# Fitting a nanobody to a charged helical surface of PhoU

A surface that mixes charged and oily side chains poses a chemical problem: a binder must pair the charges it buries while also covering the nonpolar patches. The site here is mostly helical and rich in aspartate and glutamate, with arginines, isoleucines and a tryptophan interspersed. It belongs to PhoU, a phosphate transport regulatory protein from an unclassified Amycolatopsis.

Target sequence, possibly a single domain: MRTATSEQLARAAADLRRLARSTAAAMERASVALAEADAALADEIVADSVRLDREREELARKAPGLRAPAVTVLATIHALTELERMSLLALAVARAVQRCYPHPVLPHELTPDFVEMGRIAVWLAELTAGTGEVRSLISIEDDLDDLRRIVADVRNRCDGTAVADVVLLSRHYERFADHAVLLGRLMKSAVPRSQATGTAA

Starting nanobody (VHH): QVKLEESGGGLVQAGGSLRLSCAASGSTFSNYTMGWFRQAPGKEREFVADIGGRNDYTYYADSVKGRFTIYRDNYKNTVYLQMNSLKPEDTAVYYCNASRRARGLNYWGQGTQVTVSS

Folding the sequences together gives this model.
């Protein structure tokens, strides 16, 4: 029979995974809103951010009281901080769409680059939060490098101050991905791994 | 047009060894995750081994760890699976895979039969 401590830890891990998936979904929707100049979707993302913040804060209040090794508690608290930072970046993308309404934020020629950056950033958030296939983890550094190359290409194609906001947005994608990779490392400590059975070789 | 072509399958006695090869053409695969999957009769296709693109990290299914080794030669644009200490349960069609999943790219070979007799 599981102890009450084991059940608390399992619930906290499930909540953390749920928050990670919700955060990735927020960025996915923000990226679509940006690419399509969809202010209504941007409004939904901003409204939903309030609920996501409450859920994250609730787990943050519970985390110091978890009966778990100190490394697990600290990793959980740190993971929640990373999720907050990722949520703020997704929100910044959605707010850019709102500010530019009814006009697109992106020049037409850069839209494919942002679609691709969004795909990679969301993939990394889903994969590194422990929600993807474990075997896919071997490509994380290559995927992050791909995103960084696109960010560099956007920067090189944008000269002068007239496009500075677009360059800043591309860096939001890069920062989101950096936080997602760190989150993945923290979640290894925050989410209990199944142990091998007594027959493991 | 990307093509993957497996070779090296065949019949081998239990305890024996085989090396599978997968030659890639139509694109540079140095930054693709390359891998091997297998499908036994009446079973679903299962993962065997992956090797990363630029970082060359490897990952193996538990059932083959210590017996199988994946490696690649980017000059020849070829990935290999060295299979040692073969068992009858390793009998399957082995498929080569090349992927950049974050980019939505995924390619499969036609497969090569491996049969391990007891």

All structures and binding changes come from computation, not laboratory measurement. Residues are numbered sequentially along each chain, not by an antibody scheme. Every mutation is made in the binder, and each mutant is compared with the parent sequence, meaning the best design so far.

## 1. Mutant N31→H

N31, in the binder's CDR1 loop, has no steady contact with the target. Binding of the N31→H mutant is predicted to show a loss relative to the parent sequence. The model finds no reliable pose, and since no contact was at stake, the contacts do not explain the result.

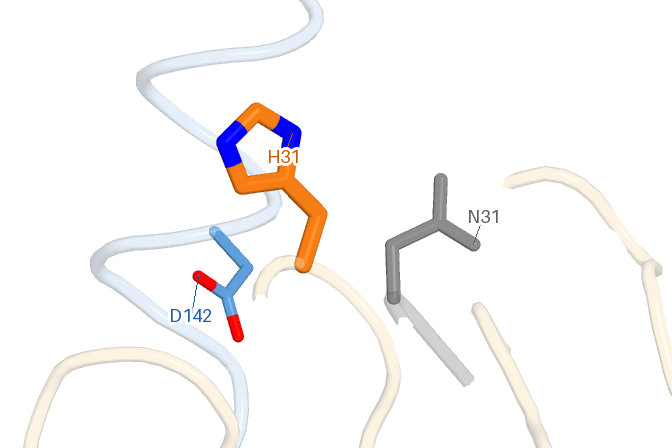
N31→H is shown with target D142, the old side chain in gray, the new one in orange and the target in blue. Here and below, any dashes link polar atoms that lie close in one sampled model; only those that persist from model to model count as bonds in the text.

## 2. Mutant G52→R, R101→K

G52 in CDR2 grazes target I138. R101 in CDR3 packs on target W123, forms a salt bridge with E133 and hydrogen-bonds to S136, though it lies near the like-charged R135. On this prediction, the two mutations would make binding weaker. No dependable pose emerges. Arginine may crowd position 52, or lysine may fail to reproduce the contacts of R101's broad guanidinium group.

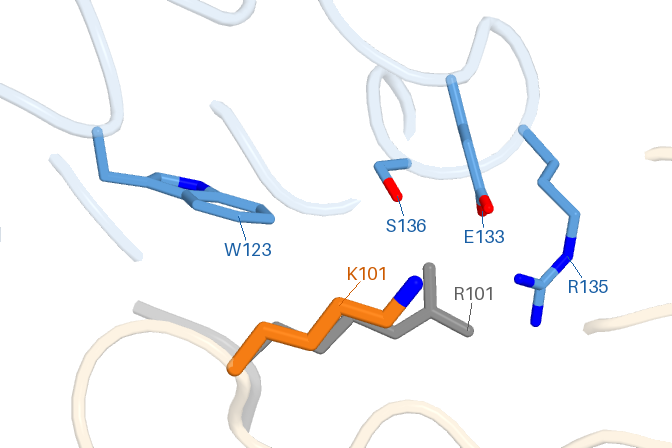
R101→K is overlaid on the parent pose with target W123, E133, R135 and S136.

## 3. Mutant A102→D, R103→P

In CDR3, A102 rests on target W123 and D143, while R103 packs on E116 and I120 and forms salt bridges with E116 and D146. With both mutations, predicted affinity decreases. The complex cannot be placed with confidence. Either change is a plausible cause: aspartate brings negative charge toward target D143, and proline removes a positive charge while constraining the loop.

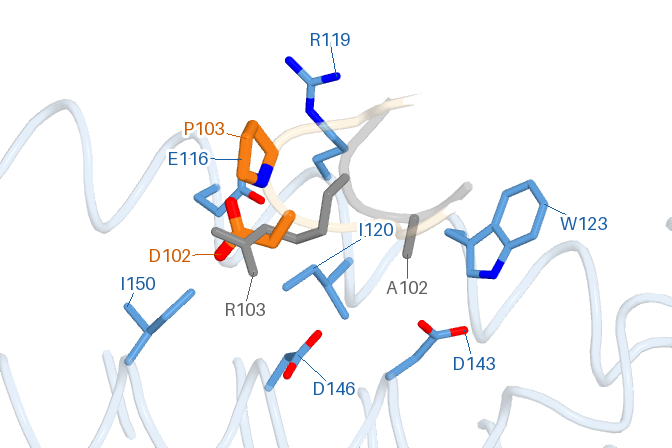
A102→D and R103→P are overlaid on the parent pose with target residues including E116, W123, D143 and D146.

## 4. Mutant D50→E, A102→W

D50 in CDR2 forms a salt bridge with target R135 and packs on I138, and A102 lies against target W123 and D143. The takeaway for this pair is that modelled binding deteriorates. No convincing pose is found. Glutamate keeps the charge but may overreach, and tryptophan may be too large for alanine's space.

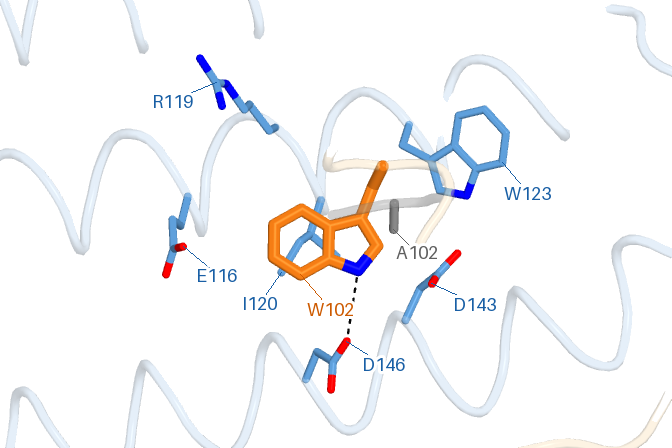
A102→W is shown with target residues including I120, W123 and D143.

## 5. Mutant D50→S

This mutation alone replaces the aspartate that pairs with target R135 and touches I138. D50→S sends predicted binding down against the parent sequence, and the pose becomes uncertain. Neutral serine cannot form the salt bridge. Together with the glutamate mutant, this suggests that charge, and perhaps reach, matters here.

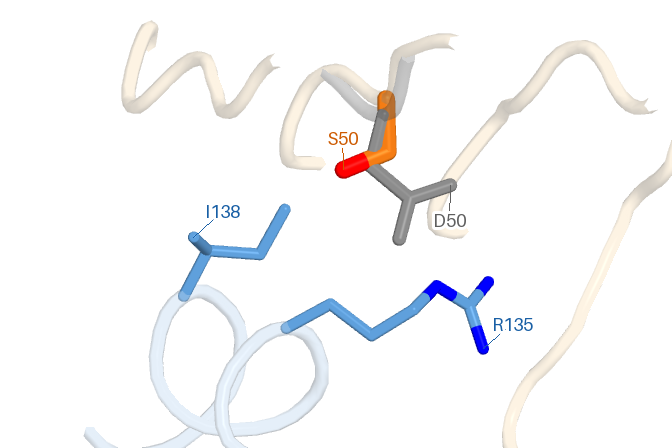
D50→S is overlaid on the parent pose with target R135 and I138.

## 6. Mutant R100→M, R101→T

R100 in CDR3 forms a salt bridge with target D146, and its neighbor R101 contacts target W123, E133 and S136. If the binder undergoes both mutations, the complex is expected to form less readily. The model settles on no trustworthy arrangement. Removing two positive charges probably costs attraction to this acidic surface, though their shares cannot be separated.

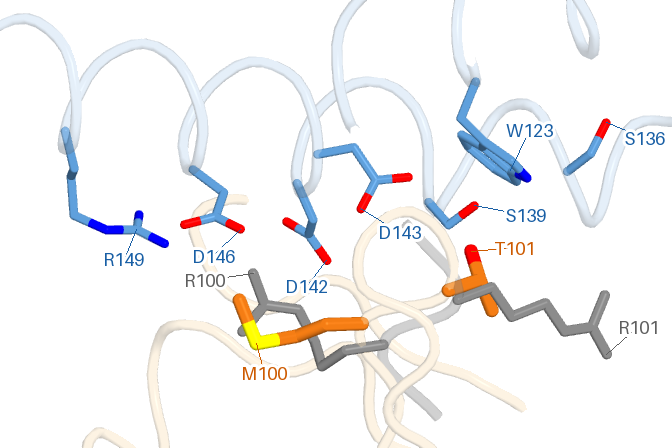
R100→M and R101→T are shown with target residues including W123, S136 and D146.

## 7. Mutant G52→A, Y57→R

G52 and Y57, both in CDR2, only brush target I138. The predicted result for this mutant is a loss of binding relative to the parent sequence. Its pose is unresolved. A charged arginine may be a poor neighbor for isoleucine, but the slight original contacts explain little.

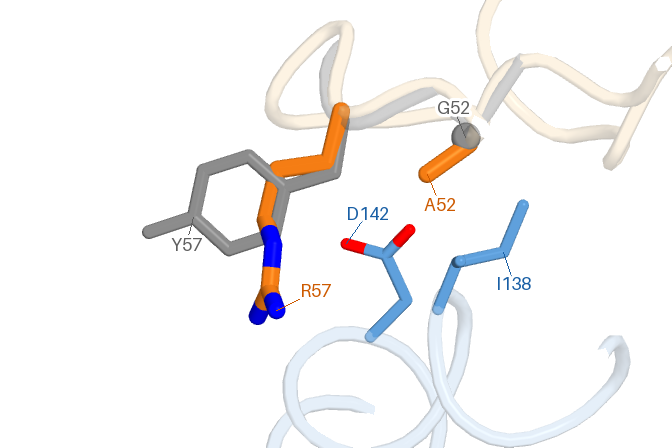
G52→A and Y57→R are overlaid on the parent pose with target I138 and D142.

## 8. Mutant Y57→M

The binder's Y57, with its glancing contact on target I138, is now changed alone. On this prediction, Y57→M would make binding stronger. M57 packs on I138, probably because its flexible, nonpolar chain settles against the branched isoleucine more easily than a rigid ring does. This mutant becomes the parent sequence.

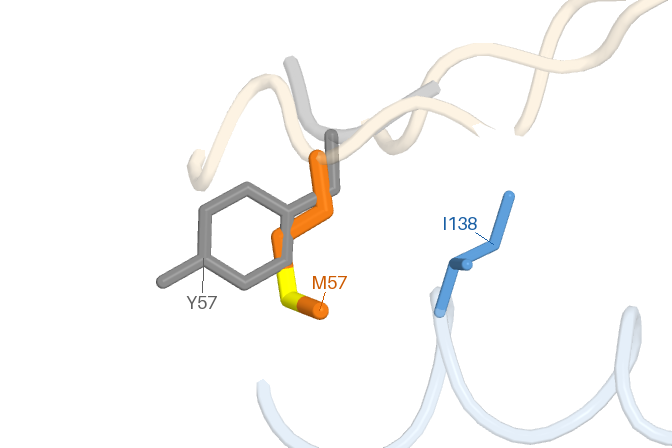
Y57→M is shown with target I138.

## 9. Mutant G52→S, R54→K

G52 lies at the fringe of target I138 and D142. R54, also in CDR2, hydrogen-bonds to target D142 and forms salt bridges with D142, D145 and D146, close to the like-charged R149. With these mutations, affinity is predicted to increase.

S52 packs on I138. K54 keeps the backbone hydrogen bond to D142 and the salt bridge with D145, and no longer sits close to R149. Better packing or reduced repulsion could be responsible, and both mutations are carried forward.

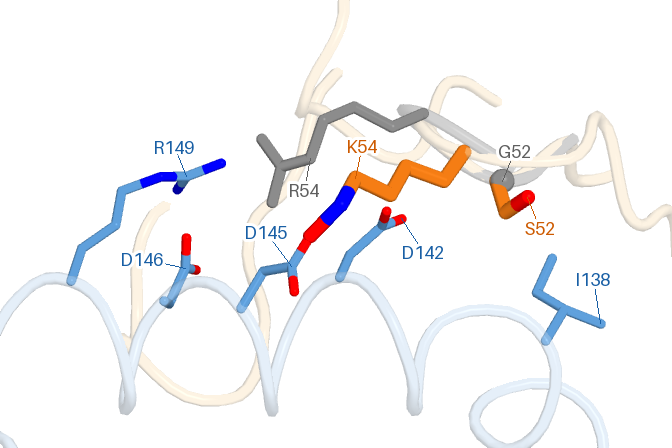
G52→S and R54→K are shown with target I138, D142, D145, D146 and R149.

## 10. Mutant D50→F, T58→N

D50 pairs with target R135, while T58 in CDR2 skims target I138 and the tail residues T199 to A201. The takeaway here is that computed binding deteriorates.

F50 packs on target V134, R135 and I138, and N58 makes no steady contact. The binder shifts, gaining hydrogen bonds to D142 and R135, but its F47 and Y59 no longer pack on R135, nor M57 on I138. The new contacts apparently do not repay these losses and the missing salt bridge.

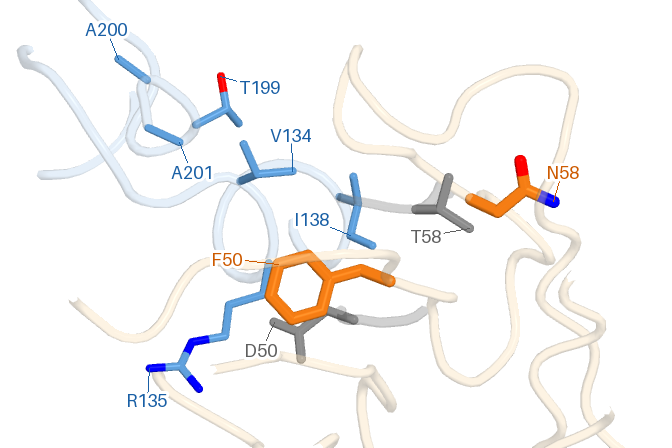
D50→F and T58→N are shown with target residues including V134, R135, I138 and T199.

## 11. Mutant K54→Y, M57→L

K54 bonds to target D142 through its backbone and to D145 through its charge, and M57 packs on target I138. These mutations take predicted binding down against the parent sequence.

Y54 packs on target D142, D145 and R149 and hydrogen-bonds to D146, but L57 scarcely reaches I138. The pose moves, and although binder T33 gains contacts, D50 loses its salt bridge with R135. A local change can thus disturb an ion pair elsewhere, which may account for the decline.

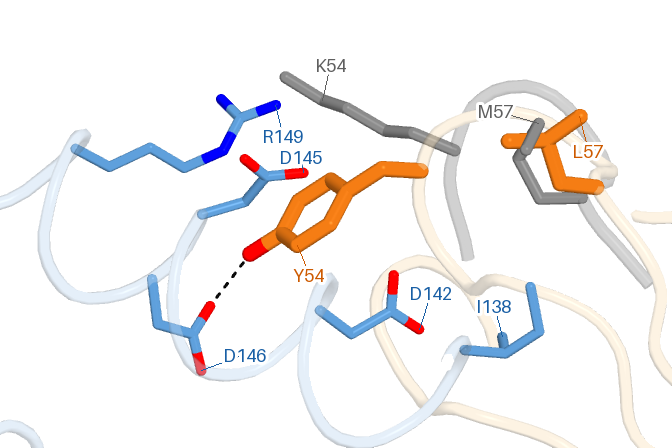
K54→Y and M57→L are shown with target I138, D142, D145, D146 and R149, the old binder overlaid on the new pose.

## 12. Mutant S52→F, T58→L

S52 packs on target I138, and T58 lightly touches I138 and the target's tail. If the binder undergoes both mutations, the complex is predicted to form far less readily. No reliable pose remains. Phenylalanine may overfill a space that accommodates serine, although leucine could also contribute.

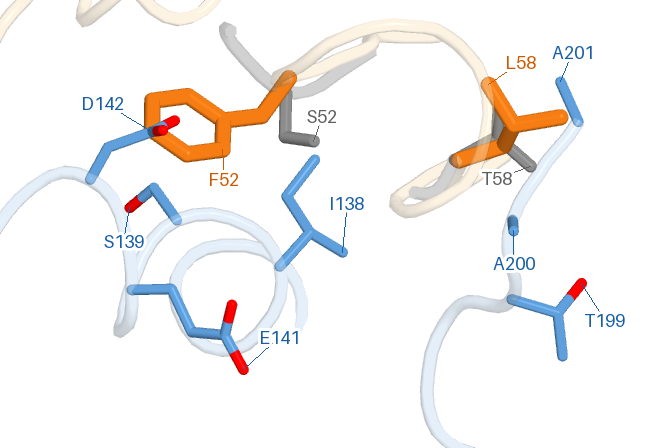
S52→F and T58→L are overlaid on the parent pose with target residues including I138, D142 and T199.

## 13. Mutant T58→K, R100→I

T58 is marginal to the interface, whereas R100 pairs with target D146 near R149. Modelled binding of this mutant shows a large loss relative to the parent sequence. The model cannot place it confidently. As with methionine earlier, isoleucine at 100 gives up the salt bridge, a likely but unisolated cause.

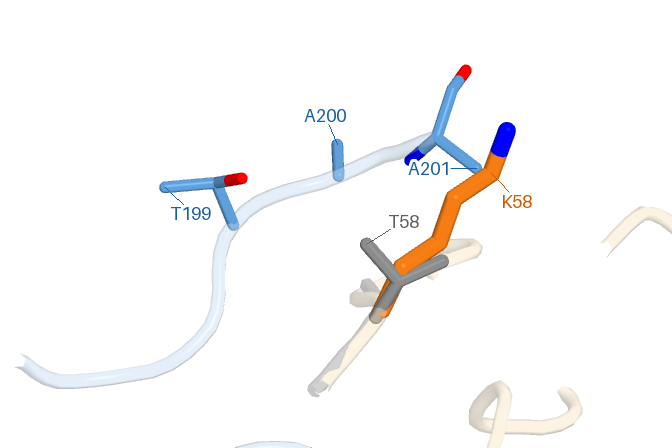
T58→K is overlaid on the parent pose with target T199, A200 and A201.

## 14. Mutant S52→D, G53→E

S52 rests on target I138, and the backbone of G53 in CDR2 hydrogen-bonds to target D142. On this prediction, the pair would make binding much weaker. There is no credible pose. Two new carboxylates near D142 and its acidic neighbors would be expected to repel the target.

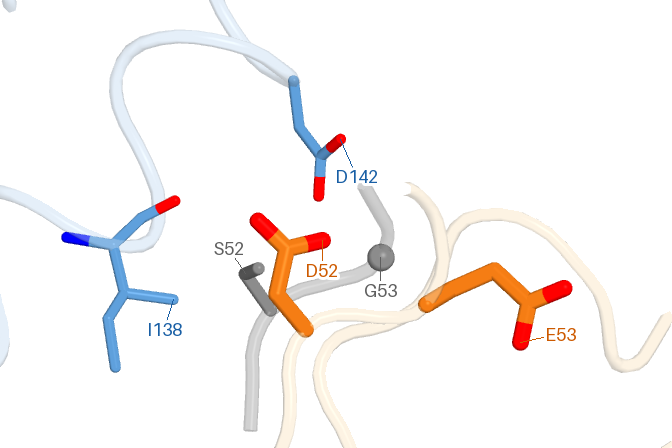
S52→D and G53→E are shown with target I138 and D142.

## 15. Mutant M57→V, R100→Y

M57 covers target I138, and R100 forms its salt bridge with target D146. With both replaced, predicted affinity decreases sharply, and the pose is again uncertain. Valine may be too short to reach I138, and tyrosine cannot balance the charge of D146.

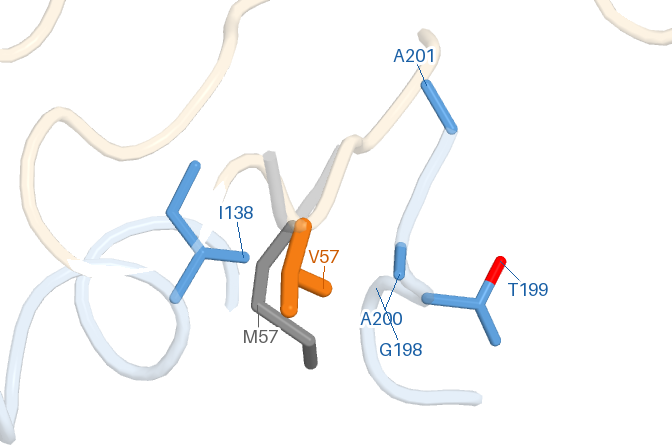
M57→V is overlaid on the parent pose with target I138 and G198 to A201.

## 16. Mutant N31→H, R100→K

In the present parent sequence, N31 grazes target D142, D146 and R149, and R100 pairs with D146 despite the nearby R149. The takeaway for this pair is that predicted binding improves.

H31 packs on R149. K100 keeps the salt bridge and also packs on D146, though it remains near R149. Elsewhere, binder T33 gains a hydrogen bond to D142, A102 a backbone hydrogen bond to D143, and R103 a salt bridge with D146. S52 no longer packs on I138, nor Y59 on V134.

Both mutations are carried forward. N31→H alone lowered predicted binding in the starting design, so either its effect depends on context or lysine outweighs it.

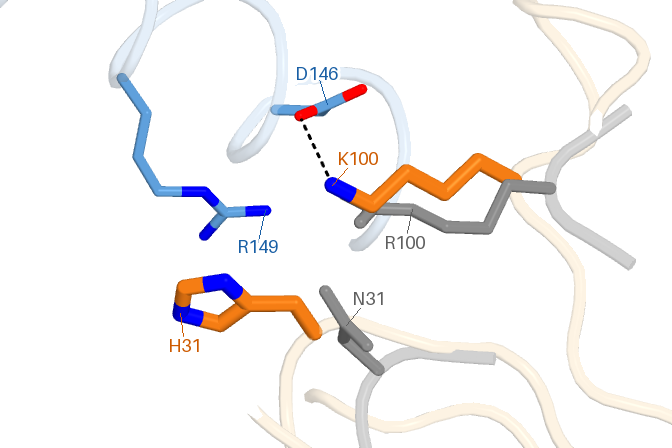
N31→H and R100→K are shown with target D146 and R149.

## 17. Mutant R101→F, R103→Y

R101 packs on target W123 near R135. R103 forms salt bridges with target E116 and D146, packs on I120 and makes a backbone hydrogen bond to R119. The aromatic replacements send computed binding down against the parent sequence.

F101 packs on target W123, R135 and S136, while Y103 hydrogen-bonds to E116 and packs on E116 and R119. The binder shifts, gaining packing on I138 and R135 but losing the H31 contact with R149 and the T33 bond to D142. The rings seem unable to compensate for the lost ion pairs.

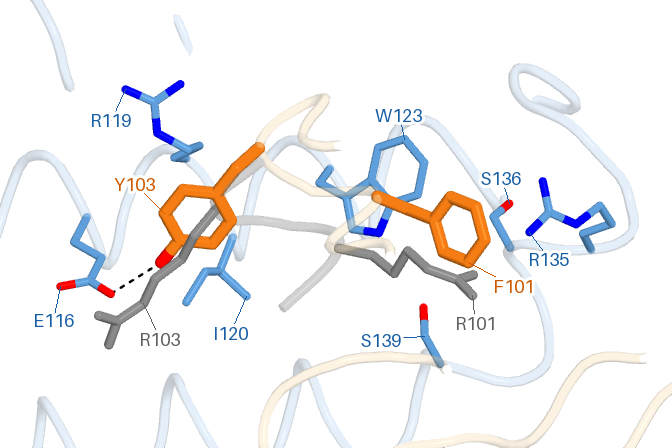
R101→F and R103→Y are shown with target residues including E116, R119, W123 and R135.

## 18. Mutant T33→A, G53→V

T33 in CDR1 and the backbone of G53 both hydrogen-bond to target D142. If the binder undergoes these mutations, the complex is expected to form far less readily.

V53 keeps the backbone bond and packs on D142, but A33 has no steady contact. Also lost are the packing of H31 on R149 and of K100 on D146, and the bond from A102 to D143. The missing hydroxyl or valine's added bulk may unsettle the neighboring loops.

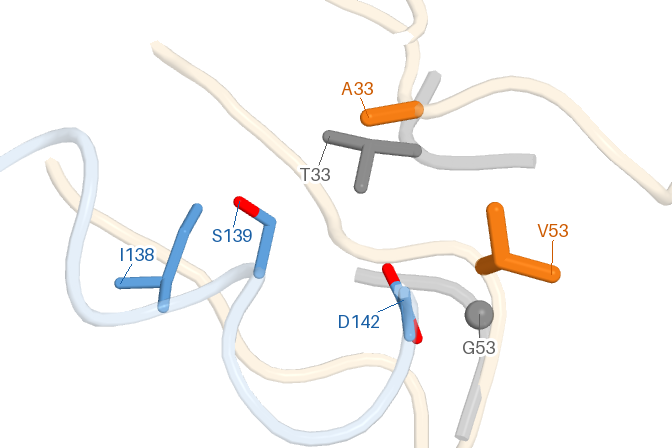
T33→A and G53→V are shown with target I138, S139 and D142.

## The resulting design

Mutant 16 is the best overall, carrying N31→H, G52→S, R54→K, Y57→M and R100→K. Its predicted binding is far better than that of the starting design, and its interface is modelled with confidence.

Final sequence: QVKLEESGGGLVQAGGSLRLSCAASGSTFSHYTMGWFRQAPGKEREFVADISGKNDMTYYADSVKGRFTIYRDNYKNTVYLQMNSLKPEDTAVYYCNASKRARGLNYWGQGTQVTVSS

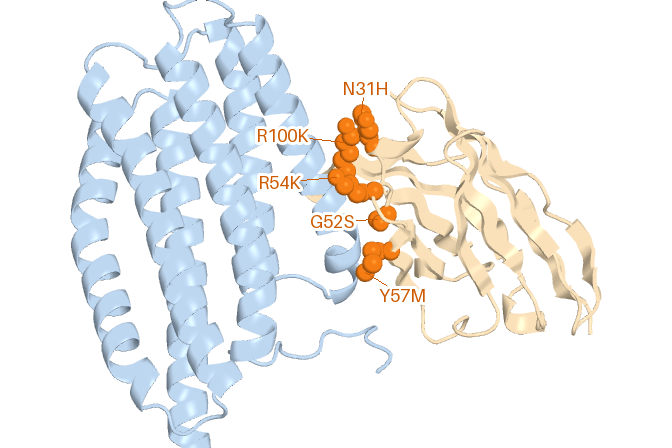
The final complex is shown with the target in pale blue, the binder in pale orange and the side chains that differ from the start as orange spheres.

## What this target asks of a binder

The predictions favor positive side chains facing the target's acidic residues: lysine at binder position 54 for D145, lysine at 100 for D146, and arginine at 103 for E116 and D146. Target D142 takes hydrogen bonds from binder T33 and the backbone at 53 and 54. Target R135 calls for the opposite charge, supplied by aspartate at 50, with binder F47 and Y59 packed alongside.

For packing, they favor methionine at 57 against target I138, the only gain traced to a single mutation. Binder R101 and the small A102 cover target W123, and H31 rests on R149 in the final context.

The predictions disfavor replacing D50, removing the positive charges of CDR3, and placing acidic or bulky side chains at 52, 53 or 102. Most of these cautions come from paired mutations, so they are less certain for any one position.